Researcher: The target is the bacterial UPF0235 protein DEF51_31110.

Target sequence: MSLSIEATRTGCAFRVRVSPRASRDAIGGAHDGALKVALTAPPVEGAANAALVKLLAKRFGVSKSAVRIVSGESSRNKRVEVDGVSPDQARRSL

Starting nanobody, numbered sequentially along the chain: QVQLVESGGGLVQAGGSLRLSCTASGYKELFSIMAWYRQAPGKERELVAAIGIAGNAKYADSVKGRFTISRDNTKNTVSLQMDSLKPEDTAVYYCNAKNLSLYTGKEIDFWGQGTQVTVSS

In silico complex, binder last:
């Protein structure tokens, strides 16, 4: 199933499934409508969340403040919003 | 193969305007950052302007208020509108596009061949 991306007032939103303690940071496609993301960061809440925000901000070429985890801060299953990036632009970037 | 092709350079009198354009081909994704650099004779290449997918732009101090960068994500095109040109703006202008590789997590970038801009007094 392809990545499910929703429009927001200021950009887009999508679900993310995080795999911590990976051998490298990578964006690994979609599963069940969610983006799979591997992170080298340890599975401590703040470290993995910061690494996710940094990786996505770098992928979209936006500031870290444009990328927010809006739910699932303590879960491997997260919802992320990205400001200034439309759903179509996000699909072409992920 | 990814190719960046610049156009729009030339000779212009001081105070005039030029619009540079750069179209990327051979790449199916959006670039994280598209940018313009310039290099005058005897000087190092310097960043002029950069723009992200969201349209978020940054400029060198020397061009703020005179140059405007924009990108067209449907055409994979980046443009630089250059107004109020000065002889000091004379340089070869290079298109640059950067991405973060999804598979390796490493930055990759591509460069155009350059287009000459000459501003006469």
């Amino acid at each position: 199933m392809s990545l499910s991306i929703e429009a927001t007032r200021t950009g887009c939103a999508f679900r993310v499934r995080v795999s911590p303690r990976a051998s490298r940071d990578a964006i690994g496609g979609a599963h069940d409508g969610a983006l799979k993301v591997a992170l080298t960061a340890p599975p401590v809440e703040g470290a993995a969340n910061a690494a996710l925000v940094k990786l996505l901000a770098k992928r979209f070429g936006v500031s870290k403040s444009a990328v927010r985890i809006v739910s699932g801060e303590s879960s491997r299953n997260k919802r992320v919003e990205v400001d200034g990036v439309s759903p179509d632009q996000a699909r072409r970037s992920l | 193969q990814v190719q960046l092709v610049e156009s729009g350079g030339g000779l212009v009198q001081a105070g005039g305007s030029l619009r540079l354009s750069c179209t990327a081909s051979g790449y199916k994704e959006l670039f994280s950052i598209m940018a313009w650099y310039r290099q005058a004779p005897g000087k190092e290449r310097e960043l002029v302007a950069a723009i992200g997918i969201a349209g978020n732009a940054k400029y060198a101090d020397s061009v703020k208020g005179r140059f405007t960068i924009s990108r067209d994500n449907t055409k994979n095109t980046v443009s630089l509108q250059m107004d109020s040109l000065k002889p000091e703006d004379t340089a070869v202008y290079y298109c640059n596009a950067k991405n973060l590789s999804l598979y390796t997590g490493k930055e990759i970038d591509f460069w155009g061949q350059g287009t000459q801009v000459t501003v006469s007094s």

Modeller: All structures and binding outcomes here are predictions, with no measured affinities behind them.

Researcher: What does Thr104Asp do? This CDR3 threonine only grazes the target's Arg24 and Asp25.

Modeller: Predicted affinity is much higher, so this design becomes the parent. Asp104 makes equally little contact, but binder Gly105 gains a backbone hydrogen bond with target Asp25, while binder Leu30 loses one with target Arg92. The negative charge may suit nearby Arg24, though no salt bridge appears.

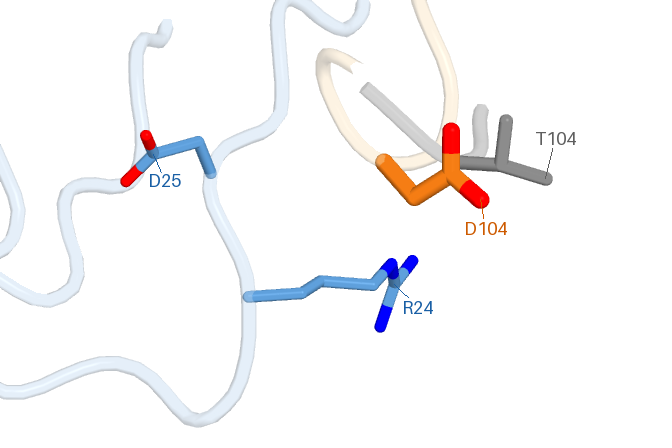
Thr104Asp beside target Arg24 and Asp25, with the old side chain gray, the new one orange and target residues blue. Each close-up shows one of several predicted models, with close polar atoms joined by dashes; the description keeps to bonds found in a majority of the models.

Researcher: And Ser32His in CDR1? The serine hydrogen-bonds to the backbone of target Lys58 and Arg59.

Modeller: It is predicted to weaken binding greatly. No reliable complex emerges, perhaps because a ring cannot fit where a small hydroxyl reaches the backbone.

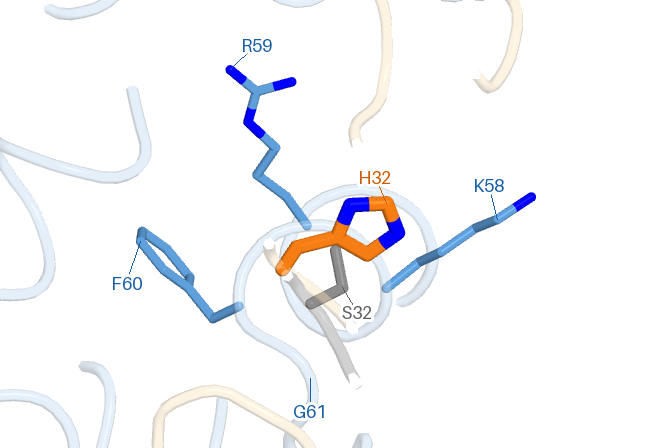
Ser32His with target Lys58, Arg59, Phe60 and Gly61.

Researcher: What about Glu29Gly + Ser101Arg? Glu29 in CDR1 forms a salt bridge with target Arg59, which Ser101 in CDR3 only brushes.

Modeller: The modelled interaction gets stronger, and both mutations join the parent. The salt bridge goes, and the new residues hardly meet the target: Gly29 at Arg92, Arg101 at Arg59. CDR3 shifts its contacts. Binder Tyr103 takes over from Leu102 in bonding to target Ile27's backbone and packs on target Gly28. Binder Leu102 meets target Leu94, and Gly105 loses its backbone bond. That rearrangement may help, but neither mutation can be credited alone.

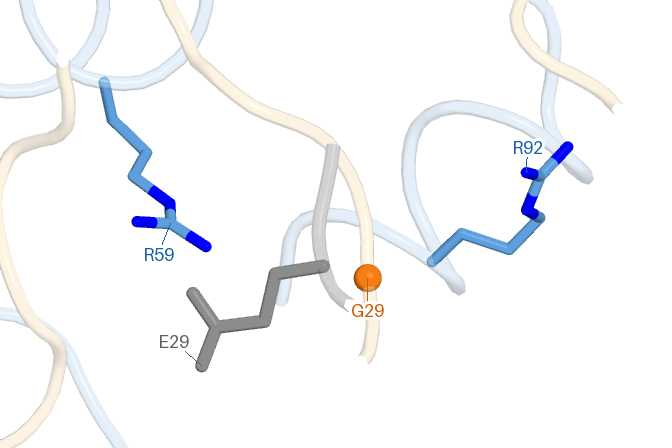
Glu29Gly with target Arg59 and Arg92.

Researcher: How does Gly105Ser fare? This CDR3 glycine lies loosely against target Asp25 and Ala26.

Modeller: It is computed to be unfavorable. Ser105 packs against Asp25 and bonds to its backbone, but binder Ile53 loses its backbone bond with target Phe60, and binder Asn56 and Leu100 lose packing on target Val62 and Leu55. The local gain seems to cost fit elsewhere.

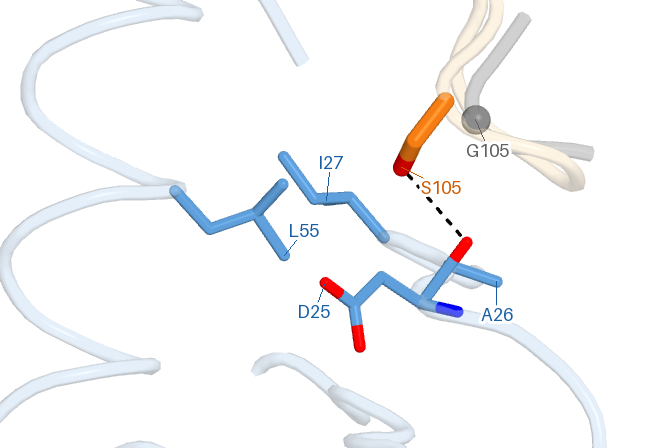
Gly105Ser with target Asp25, Ala26, Ile27 and Leu55.

Researcher: Ser32Asn puts an amide in place of the hydroxyl that bonds to the target's backbone. What happens?

Modeller: This design is far less likely to bind, by the model, and its placement is uncertain. Asparagine can donate hydrogen bonds too, so size and geometry probably matter more than polarity alone.

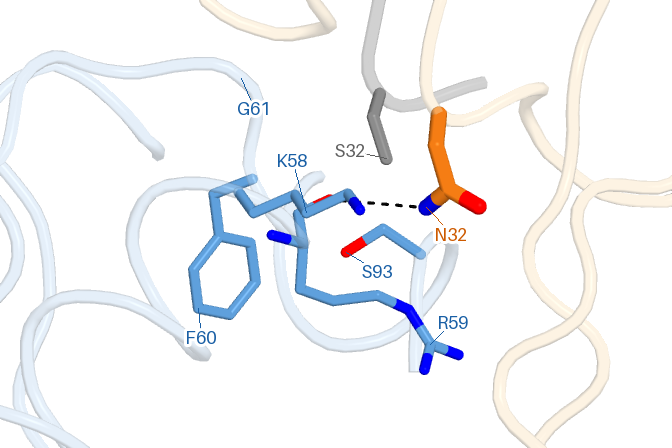
Ser32Asn with target Lys58, Arg59, Phe60, Gly61 and Ser93.

Researcher: And Leu30His? The CDR1 leucine rests against Gln89 and Arg92 on a target helix.

Modeller: Predicted affinity is much lower, with no dependable binding mode. Leucine presumably covers the nonpolar stems of those side chains better than a polar ring can.

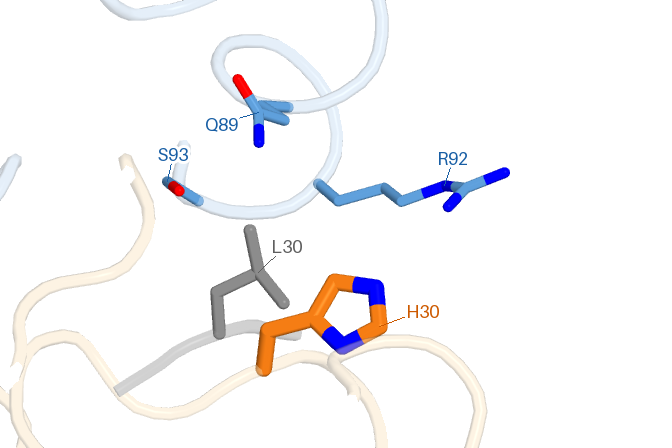
Leu30His with target Gln89, Arg92 and Ser93.

Researcher: What does Gly105Tyr do at the glycine beside target Asp25 and Ala26?

Modeller: The modelled interaction gets far weaker. Tyr105 reaches target Leu55 and Lys58, but binder Leu100 loses Leu55, Ser32 loses its bond to Lys58, and Asn56 leaves target Val62. The ring appears to displace existing contacts.

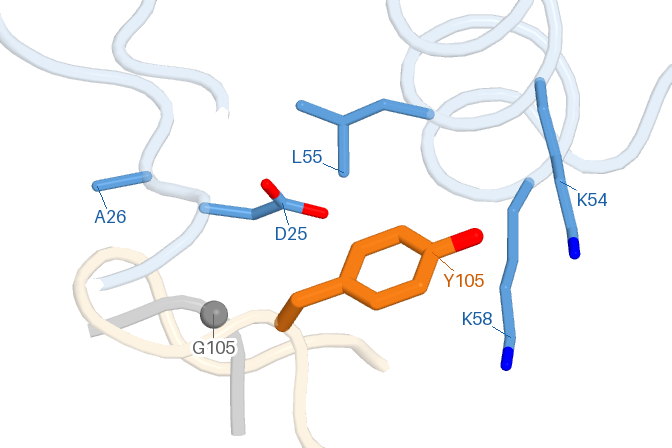
Gly105Tyr with target Asp25, Ala26, Lys54, Leu55 and Lys58.

Researcher: Consider Gly52Tyr + Gly105Asn. Gly52 in CDR2 skims target Phe60 and Gly61, as Gly105 does Asp25 and Ala26.

Modeller: The pair is computed to be strongly unfavorable, and the model cannot settle on a complex. Either side chain could crowd the interface or restrict the backbone, and their effects cannot be separated.

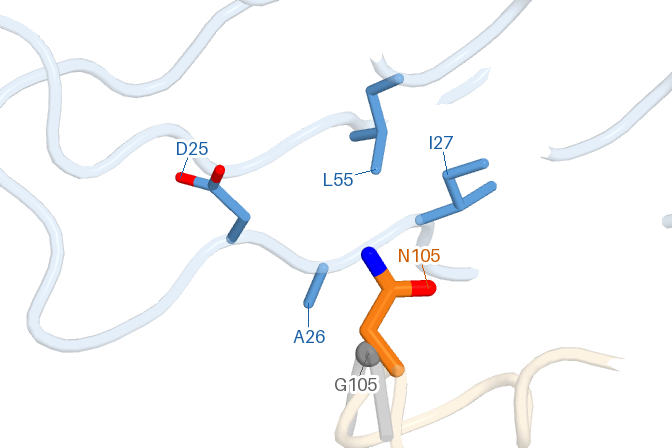
Gly105Asn with target Asp25, Ala26, Ile27 and Leu55.

Researcher: What of Tyr103Val + Asp104Met? Tyr103 bonds to target Ile27's backbone and packs on target Gly28 and Gly29. Asp104 lightly touches target Arg24, Asp25 and Ala26.

Modeller: Together they are predicted to weaken binding sharply, leaving no trustworthy arrangement. Losing the ring, the charge or both could be responsible.

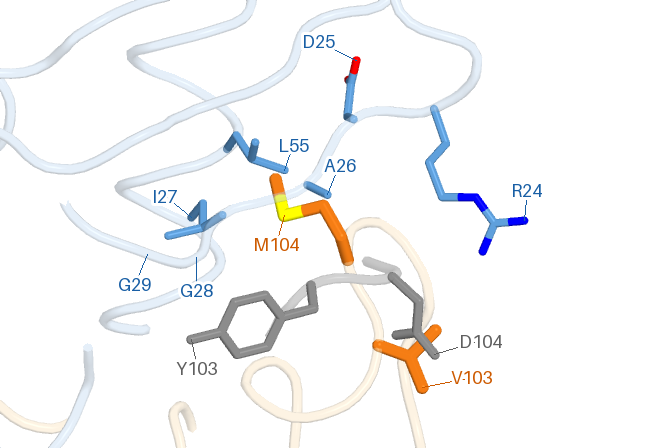
Tyr103Val + Asp104Met laid onto the parent's pose, with target Arg24, Asp25, Ala26, Ile27, Gly28, Gly29 and Leu55.

Researcher: And Asn99Asp in CDR3? The asparagine hydrogen-bonds to target Arg59.

Modeller: Predicted affinity is far lower. Asp99 keeps no stable target contact, and binder Arg101 presses against Arg59, bringing positive charges together. Binder Ser32, Ile33 and Ile53 lose contacts with target Lys58, Gly61 and Phe60. The acid may reorganize the loop instead of pairing with Arg59.

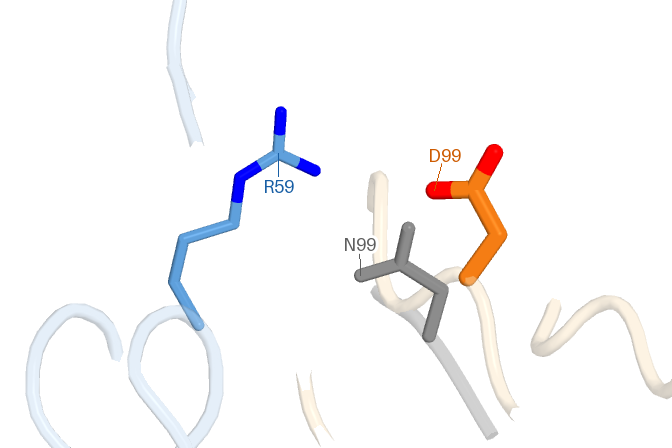
Asn99Asp with target Arg59.

Researcher: How about Asn99Lys, replacing that same partner of Arg59?

Modeller: By the model, it is much less likely to bind, and no convincing complex forms. Repulsion from Arg59 is plausible, but given the aspartate result, this spot may tolerate neither charge.

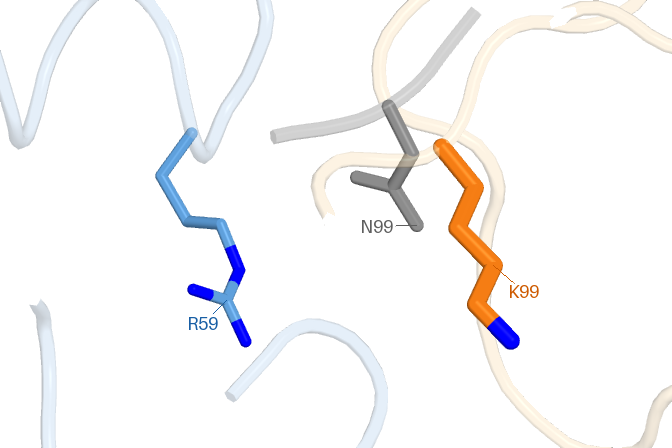
Asn99Lys with target Arg59.

Researcher: What does Asp104Asn do to the light contact with target Arg24, Asp25 and Ala26?

Modeller: The modelled interaction gets much weaker. Asn104 still grazes Arg24 and Ala26, while binder Asn56 and Tyr103 lose packing on target Val62 and Gly29. The side chains are nearly the same shape, which suggests that aspartate's charge matters.

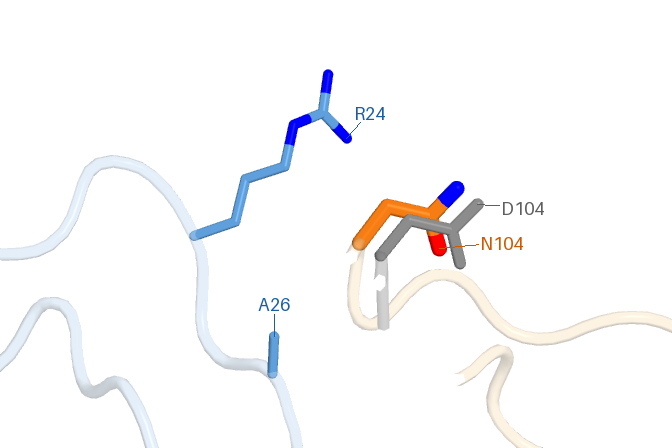
Asp104Asn with target Arg24 and Ala26.

Researcher: And Asp104Leu, at that same aspartate near target Arg24?

Modeller: It is computed to be highly unfavorable, and where the nanobody sits becomes unclear. Like threonine and asparagine, leucine lacks the negative charge that this position seems to prefer.

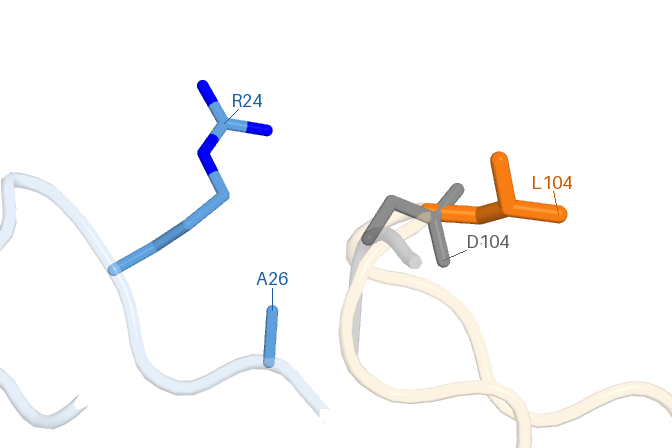
Asp104Leu with target Arg24 and Ala26.

Researcher: What about Glu107Lys? This CDR3 glutamate packs against target Lys58 and forms a salt bridge with it.

Modeller: The mutation is predicted to weaken binding greatly. Lys107 sits near Lys58, and binder Leu100 loses packing on target Leu55 and Arg59. Turning attraction into repulsion probably pushes the loop away.

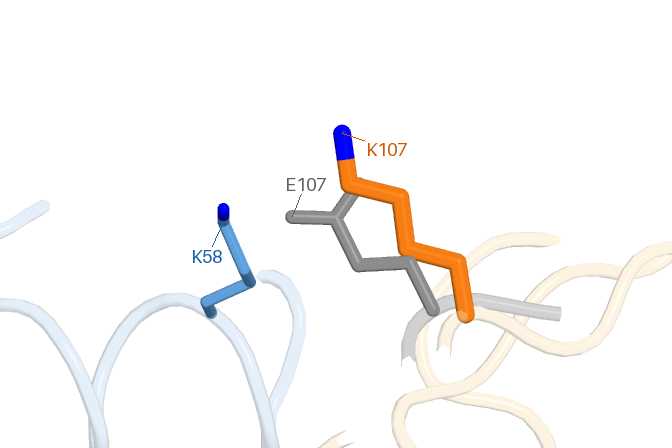
Glu107Lys with target Lys58.

Researcher: How does Asn99Leu fare, replacing the amide that bonds to target Arg59?

Modeller: Predicted affinity is higher, making this the parent. Leu99 makes little contact with Arg59, which now hydrogen-bonds to binder Tyr27. Binder Leu102 and Gly105 regain backbone bonds with target Ile27 and Asp25. Binder Tyr103 gives up target Ile27 and Gly28, and Leu102 leaves target Leu94. An uncharged, nonpolar residue may help indirectly by shaping CDR3.

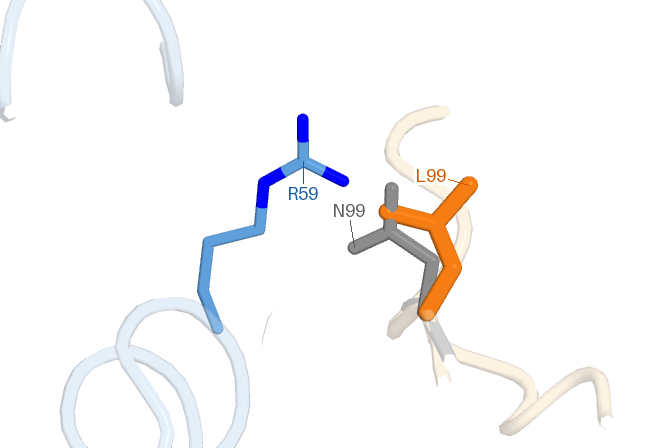
Asn99Leu with target Arg59.

Researcher: And Leu102Tyr? The leucine packs on target Ile27 and Arg59 and shares a backbone hydrogen bond with Ile27.

Modeller: The modelled interaction gets far weaker. Tyr102 keeps the Ile27 contacts but loses Arg59. Although binder Asp104 now packs on target Arg24, binder Tyr27 and Ser32 lose bonds to target Arg59 and Lys58. The larger ring likely disturbs the fit around Arg59.

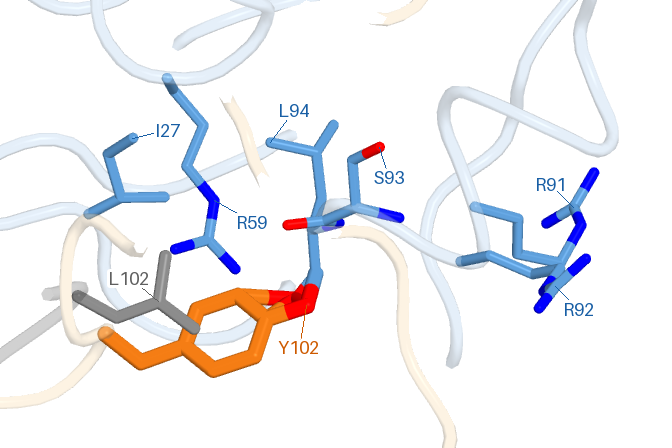
Leu102Tyr with target Ile27, Arg59, Arg91, Arg92, Ser93 and Leu94.

Researcher: Which design comes out best overall?

Modeller: The one carrying Glu29Gly + Asn99Leu + Ser101Arg + Thr104Asp. Its interface is confidently modelled, and its predicted affinity is much higher than the starting nanobody's.

Final sequence: QVQLVESGGGLVQAGGSLRLSCTASGYKGLFSIMAWYRQAPGKERELVAAIGIAGNAKYADSVKGRFTISRDNTKNTVSLQMDSLKPEDTAVYYCNAKLLRLYDGKEIDFWGQGTQVTVSS

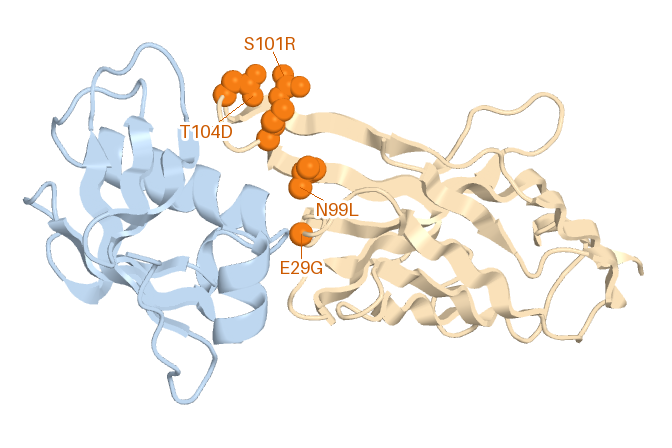
The final complex, with the target pale blue, the binder pale orange and side chains that differ from the start as orange spheres.

Researcher: What does this target want from a binder?

Modeller: The predictions favor a close fit around the target's Leu55, Lys58 and Arg59. On the binder, that means small, polar Ser32 bonding to the backbone, Tyr27 bonding to Arg59, and Leu100 and Leu102 supplying aliphatic packing. Binder Leu30 and Ile53 cover the region around target Phe60, Gln89 and Arg92, while CDR3 makes backbone bonds with target Arg24, Asp25 and Ile27.

They also favor acids at binder positions 104 and 107, near target Arg24 and Lys58, with leucine at 99 and glycine at 105, even though residues 99 and 104 hardly touch the target. They disfavor either charge at 99, lysine at 107, histidine at 30, tyrosine at 102 and larger side chains at 32 or 105. In these models, a new contact is a poor trade when it dislodges established ones.